The binder covers a mostly helical surface of globin CTT-VIIB-8 from Chironomus thummi thummi, where hydrophobic side chains lie among charged ones. It is a 70-residue minibinder that meets this surface with an N-terminal loop and two helices. All structures and effects described here are computed predictions about the interface, not measurements.

Target sequence: SPLTADEASLVQSSWKAVSHNEVEILAAVFAAYPDIQNKFPQFAGKDLASIKDTGAFATHATRIVSFLSEVIALSGNESNASAVNSLVSKLGDDHKARGVSAAQFGEFRTALVAYLSNHVSWGDNVAAAWNKALDNTYAIVVPRL

Starting binder sequence: MKKYPFDQSTDEELELFDKLFEEYIKKKRKKYGEITEKEELEYLRKLYRRYVRMIAFGGDFEKFKKEVLK

Predicted structure:
Amino acid sequence: SPLTADEASLVQSSWKAVSHNEVEILAAVFAAYPDIQNKFPQFAGKDLASIKDTGAFATHATRIVSFLSEVIALSGNESNASAVNSLVSKLGDDHKARGVSAAQFGEFRTALVAYLSNHVSWGDNVAAAWNKALDNTYAIVVPRL
Amino acid sequence: MKKYPFDQSTDEELELFDKLFEEYIKKKRKKYGEITEKEELEYLRKLYRRYVRMIAFGGDFEKFKKEVLK
Repeated sequence: SPLTADEASLVQSSWKAVSHNEVEILAAVFAAYPDIQNKFPQFAGKDLASIKDTGAFATHATRIVSFLSEVIALSGNESNASAVNSLVSKLGDDHKARGVSAAQFGEFRTALVAYLSNHVSWGDNVAAAWNKALDNTYAIVVPRL
Repeated sequence: MKKYPFDQSTDEELELFDKLFEEYIKKKRKKYGEITEKEELEYLRKLYRRYVRMIAFGGDFEKFKKEVLK
């Protein structure tokens, strides 16, 4: 079901606390799930410590996190529902073409939630709002993979 | 061509964006002088979000490019 205005606000305000920690977020994903790291030709098989301070890593992290930031910013306003649906559908289609699996999307979600839970005020209401937002997004993405 | 897994755009869209960003940063350097790595990432963050929004609403890339480089 769509996020309520209160749920969207919780996601948006908590995200704001970490949305400029792009390198830390991507590094946390790679540390938890090296198989995700191995999907990036520039980073595959490399020691995470050797790559995380590079310009290439910062660029990729910034794009990935900025996409999330834009989806989150558009969420919670019904006039943007079609645009959000289009972006999320495209996310699935584009990643199918790259050979990314539903399991790897699940790993990314798990790592992202773990990062959030350790870096933002993570009460039951914030956690529930994020879980609903991610359930809604993944219900669109996963069937397209 | 599948060099950006987990990136939220096609390889073609990323190539277009990368070319635009290079030109954008060049103009910023010409106007303001040296740009730190931190400043460049801030420009990247803002421009990429605008690009994602343009894609979301079915915008025209050439129109977007003209607005960005104005």

Each design mutates the parent sequence, meaning the best binder so far, and is compared with it.

Should D11R be considered a downgrade from the parent sequence? Result: No, it is predicted to be a lateral move. Asp11, in the binder's first helix, forms a salt bridge with target Arg98, whereas arginine finds no steady partner. That bridge appears dispensable.

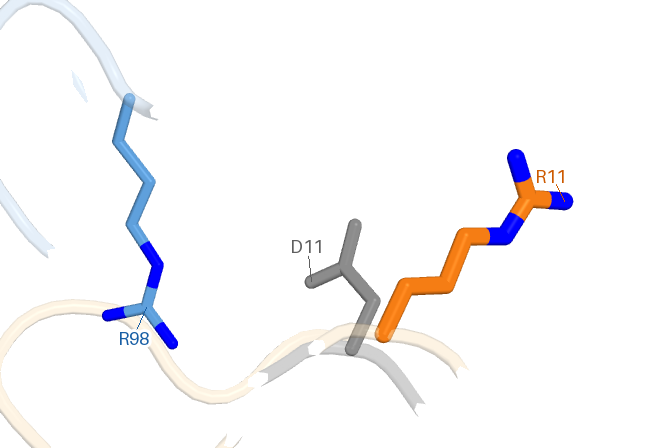
D11R near target Arg98, with the old side chain in gray, the new one in orange and the target's residues in blue. Dashes in these pictures mark polar contacts in a single prediction; the text goes by what most predictions agree on, which may be fewer bonds.

In which direction does A56L push binding? Result: Sharply downward, by prediction. Ala56, in the binder's second helix, rests against target Ala83 and Leu87. Leucine keeps both and adds Ser86, but binder Phe6, Arg45 and Val52 each lose a contact. The extra bulk may keep the binder from seating properly.

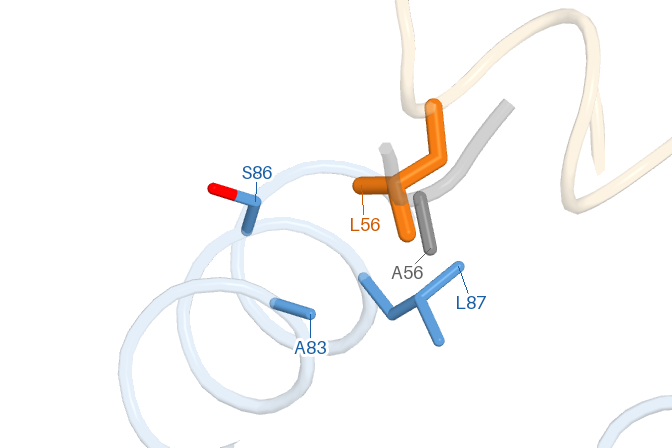
A56L with target Ala83, Ser86 and Leu87.

Would K3R hurt how this binder sticks to the target? Result: No, no real effect is expected. Lys3, in the binder's loop, only grazes target Pro41, and arginine makes no lasting contact, so little seems to be at stake.

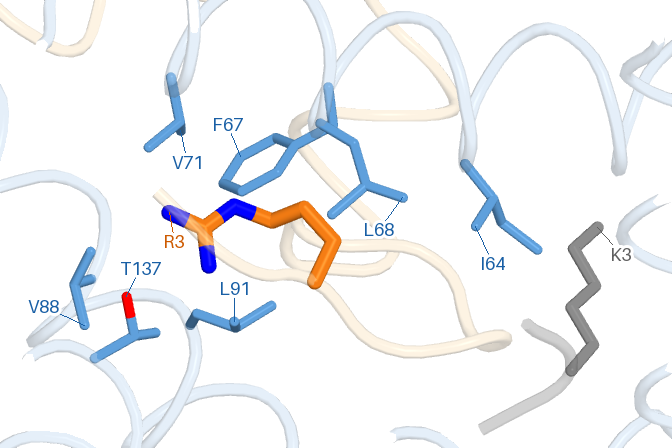
K3R, with the old binder laid onto the new pose and target residues including Ile64, Phe67 and Leu91.

After L44S, does the binder bind more or less avidly? Result: Much less avidly, the prediction suggests. Leu44, in the second helix, lies against target Thr59 and Thr62, and the small serine holds neither. Binder Asp7 also loses its salt bridge to target Arg63, and new contacts from binder Tyr4 do not compensate. This site probably needs a longer side chain.

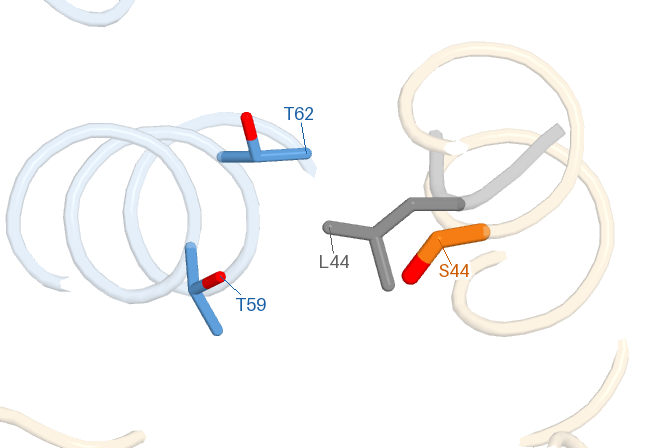
L44S with target Thr59 and Thr62.

Is Y48F a step down from the parent sequence? Result: No, it is a predicted upgrade, and it becomes the new parent sequence. Tyr48, in the second helix, packs against target Arg63. Phenylalanine keeps that contact and adds Ser66, while binder Ile55 gains target Leu87 and binder Phe6 loses target Phe105. Shedding a hydroxyl that makes no hydrogen bond to the target may let the ring settle closer.

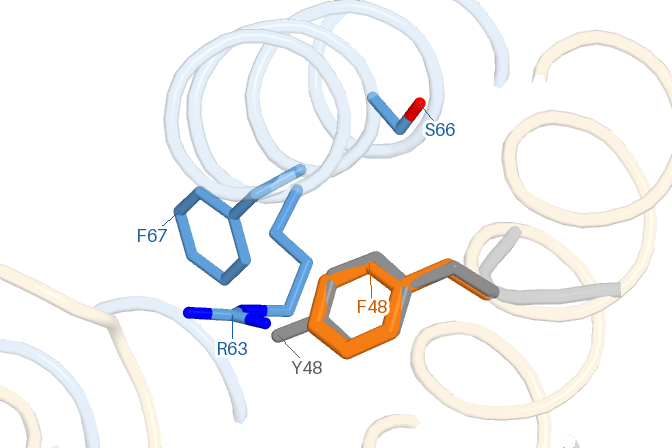
Y48F with target Arg63, Ser66 and Phe67.

Which way does L41Q move binding? Result: Nowhere; predicted binding stays put. Leu41, in the second helix, touches target Ala58. Glutamine instead lies against Thr62 and hydrogen-bonds to it and to Glu22, apparently an even trade of hydrophobic contact for polar ones.

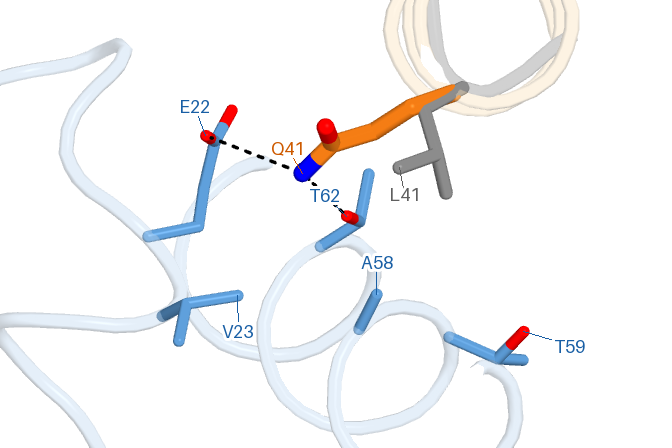
L41Q with target Glu22, Ala58 and Thr62.

Would D7Y weaken the binder's hold? Result: No, the computed effect is negligible. Asp7, in the loop, forms a salt bridge with target Arg63 and a backbone hydrogen bond with Arg98. Tyrosine gives up both but makes a backbone bond to His95, which binder Phe6 now also packs against. The negative charge seems unnecessary.

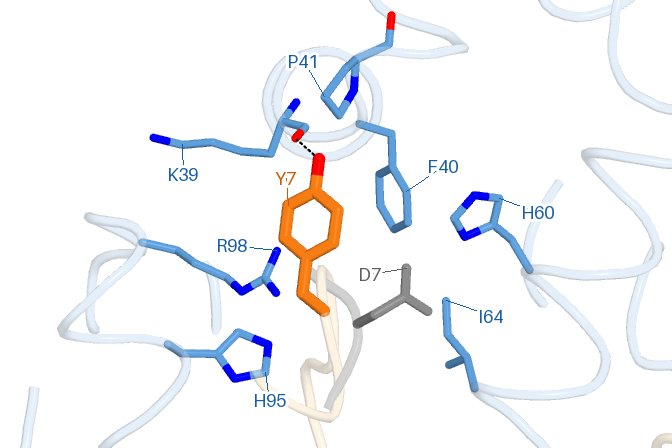
D7Y with target residues including His60, His95 and Arg98.

Is binding more or less avid after M1S? Result: Apparently neither; it is predicted to be unchanged. The binder's first residue lies against target Lys39 and Pro41 as methionine, and has no steady partner as serine. Contacts at a presumably mobile chain end may count for little.

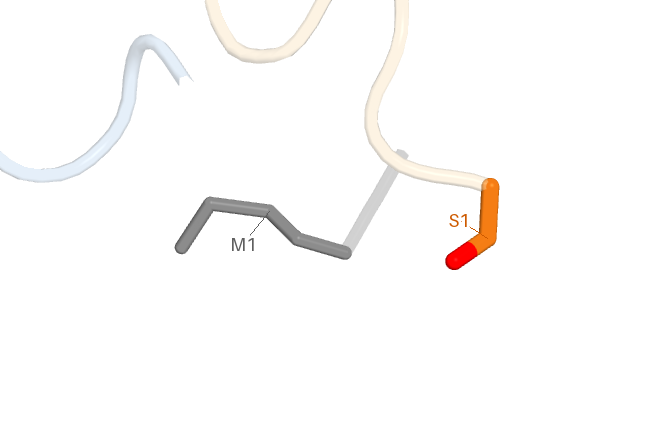
M1S, with the old binder laid onto the new pose and no target residue near enough to draw.

Should A56T count as a downgrade? Result: Yes, a large predicted downgrade. Threonine keeps alanine's contact with target Leu87 but exchanges Ala83 for Ser86. Binder Val52 comes away from target Glu70 and Leu87, and binder Leu41 from Ala58. As with leucine, the likely trouble is extra bulk where the helix approaches the target closely.

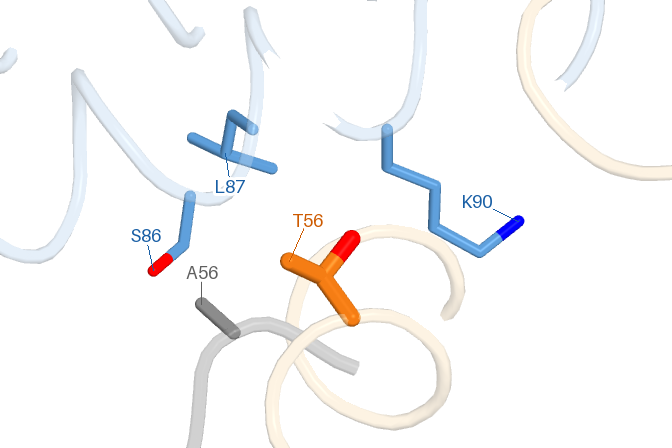
A56T, with the old binder laid onto the new pose and target Ser86, Leu87 and Lys90.

In which direction does D7T shift binding? Result: Upward, by prediction, so D7T joins Y48F in the parent sequence. Threonine replaces the salt bridge to target Arg63 with packing, and its backbone bonds to both His95 and Arg98. Binder Phe6 regains target Phe105, Gln8 reaches Leu87, and Arg49 packs against Glu70. A compact, branched side chain may help shape the loop, since tyrosine also removes the charge but brings no gain.

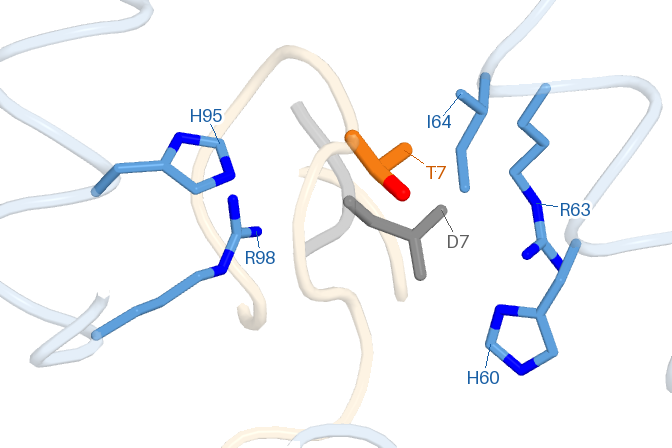
D7T with target residues including Arg63, His95 and Arg98.

Would I55E hurt how the binder sticks? Result: No, it is expected to make little difference. Ile55, in the second helix, contacts target Leu87 and Lys90. Glutamate keeps only Lys90, without forming a salt bridge. Its length and a charge complementary to lysine may offset the lost hydrophobic contact.

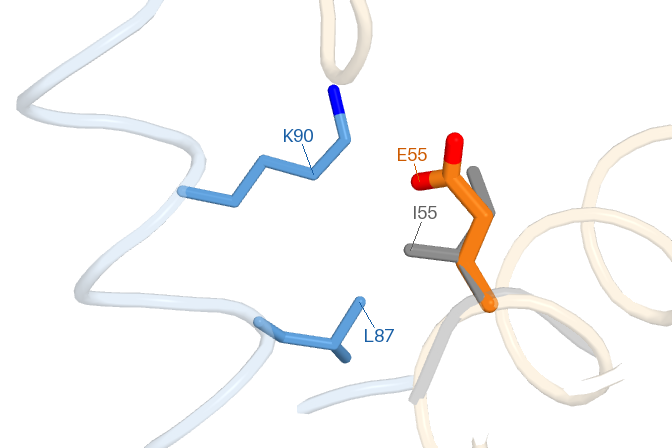
I55E with target Leu87 and Lys90.

Does I55D make binding more or less avid? Result: Less avid, according to the prediction. Aspartate likewise keeps target Lys90 and loses Leu87, and binder Arg49 stops packing against target Glu70. Its charge matches glutamate's, so its shorter reach or poorer fit in a helix may explain the difference.

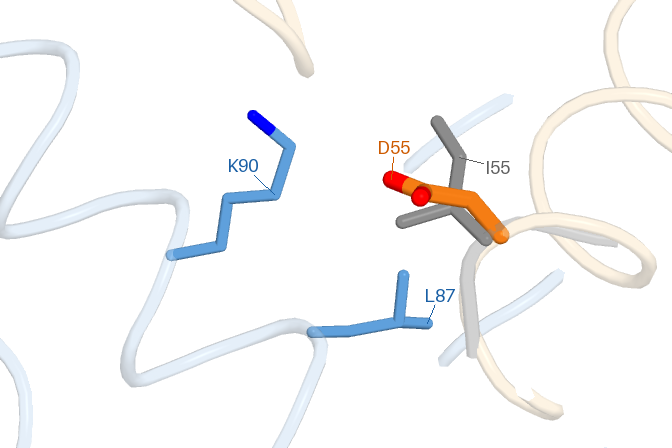
I55D with target Leu87 and Lys90.

Is E13P a downgrade from the parent sequence? Result: Yes, and the predicted drop is steep. Glu13, in the first helix, forms a salt bridge with target Lys90, though it also sits near the like-charged Asp94. Proline makes no steady contact, and the binder's loop shifts: Phe6 loses target Gln104, and Thr7 its bond to His95. Either the missing bridge or proline's constrained backbone could be responsible.

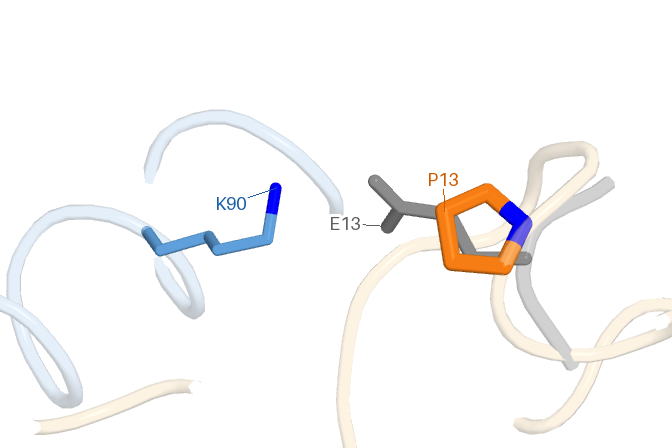
E13P with target Lys90.

Which way does Y4K push binding? Result: Far downward, in the prediction. Tyr4, in the loop, lies against target Arg63 and bonds through its backbone to Arg98. Lysine merely brushes His95, and binder Thr7 loses its bond to that histidine. A flexible positive side chain is plausibly a poor substitute for a ring between two arginines.

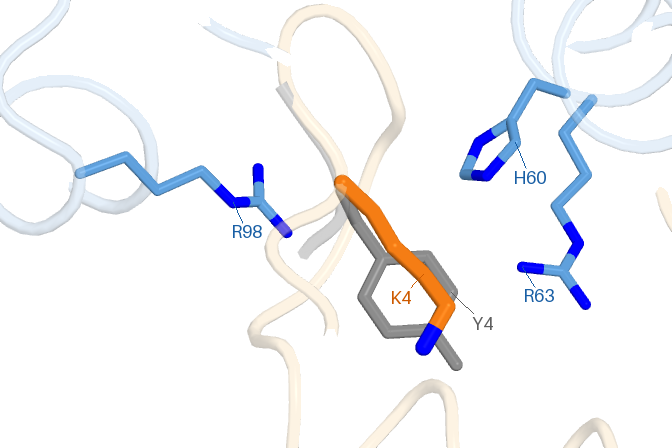
Y4K with target His60, Arg63 and Arg98.

Would I55K loosen the binder's grip? Result: Yes, it is predicted to hurt. Lysine loses isoleucine's contact with target Leu87 and lies against Lys90, bringing two positive charges together. Glutamate loses Leu87 without penalty, so repulsion is a likely contributor.

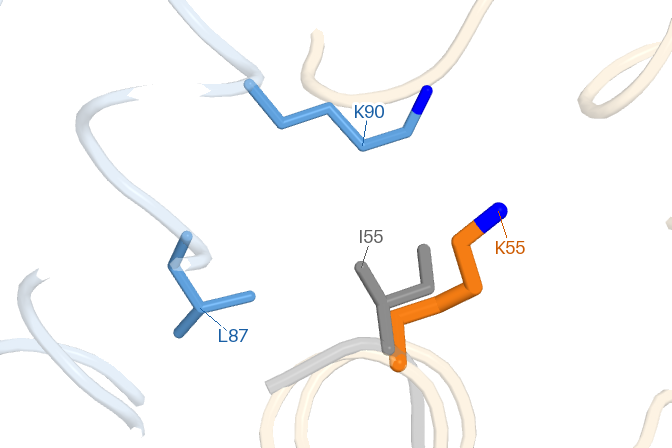
I55K with target Leu87 and Lys90.

After L44E, does the binder hold on more or less avidly? Result: Neither, as modelled. Glutamate retains leucine's contact with target Thr59, loses Thr62 and forms a salt bridge with Arg63, while binder Tyr4 and Thr7 stop packing on that arginine. Unlike serine, it reaches the target, which may be why it is tolerated.

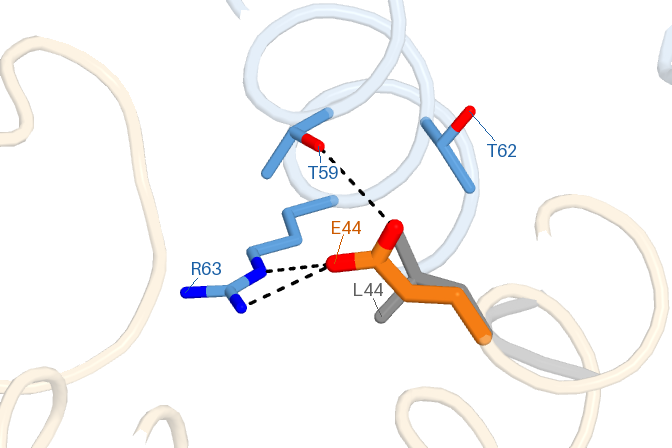
L44E with target Thr59, Thr62 and Arg63.

Should R45N be seen as a step down? Result: No, it is computed to be a sideways move. Arg45, in the second helix, packs against and hydrogen-bonds to target His20, and forms a salt bridge with Glu22. Asparagine replaces all this with a hydrogen bond to Ser66. The contacts alone do not explain why that suffices.

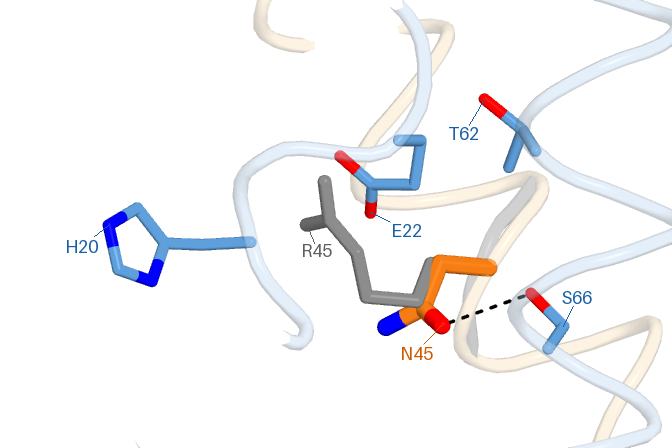
R45N with target His20, Glu22 and Ser66.

In which direction does P5D move binding? Result: Downward, by prediction. Pro5, in the loop, rests against target Lys39 and Phe40. Aspartate moves over to His60, Arg63 and Ile64, forming a salt bridge with the arginine, while binder Tyr4 loses its hold on both Arg63 and Arg98. The new bridge seems to come at the cost of the loop's arrangement.

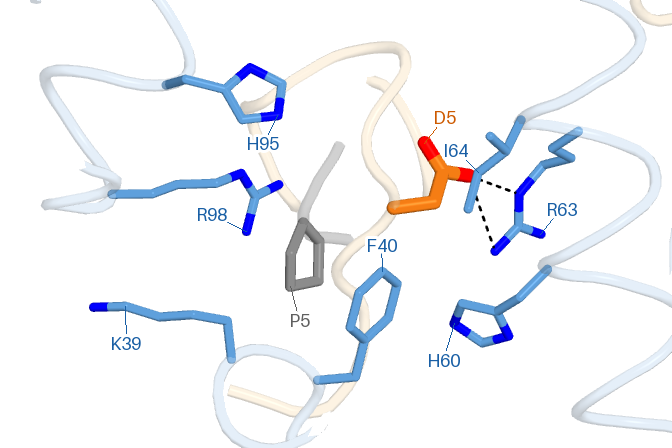
P5D with target residues including Lys39, Phe40 and Arg63.

The best design overall is D7T+Y48F. Its interface is modelled with confidence, and it is predicted to bind far better than the starting binder.

Final binder sequence: MKKYPFTQSTDEELELFDKLFEEYIKKKRKKYGEITEKEELEYLRKLFRRYVRMIAFGGDFEKFKKEVLK

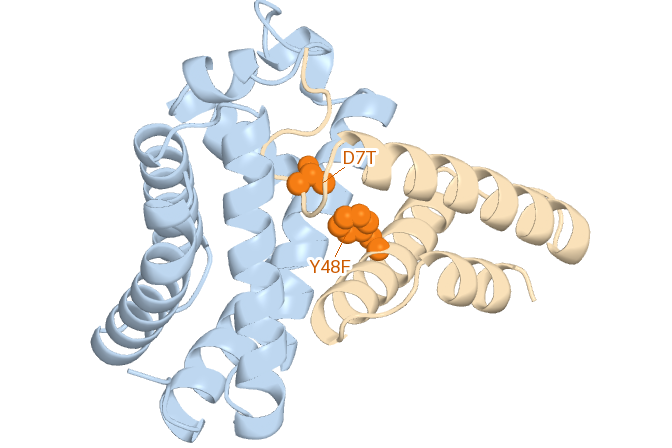
The final complex, with the target in pale blue, the binder in pale orange and the D7T+Y48F side chains as orange spheres.

The predictions favor a binder whose loop lies closely along target His95 and Arg98, held by backbone hydrogen bonds. That loop does best with tyrosine at position 4, proline at 5 and threonine at 7. Binder Phe6, though never mutated, sits in a hydrophobic pocket that includes target Ile36, Phe40, Val100, Phe105 and Phe108. In the first helix, glutamate at 13 pairs with target Lys90.

Along the second helix, the predictions favor leucine or glutamate at 44 to reach target Thr59, phenylalanine at 48 against Arg63 and Ser66, isoleucine or glutamate at 55 beside Lys90, and a small alanine at 56 against Ala83 and Leu87. Binder positions 1, 3, 11, 41 and 45 each tolerate the mutation tried. The changes to avoid are added bulk at 56, a short serine at 44, proline at 13, lysine at 4, aspartate at 5, and lysine or aspartate at 55. Across these designs, predicted binding seems to depend more on close fit and a well-seated loop than on adding salt bridges.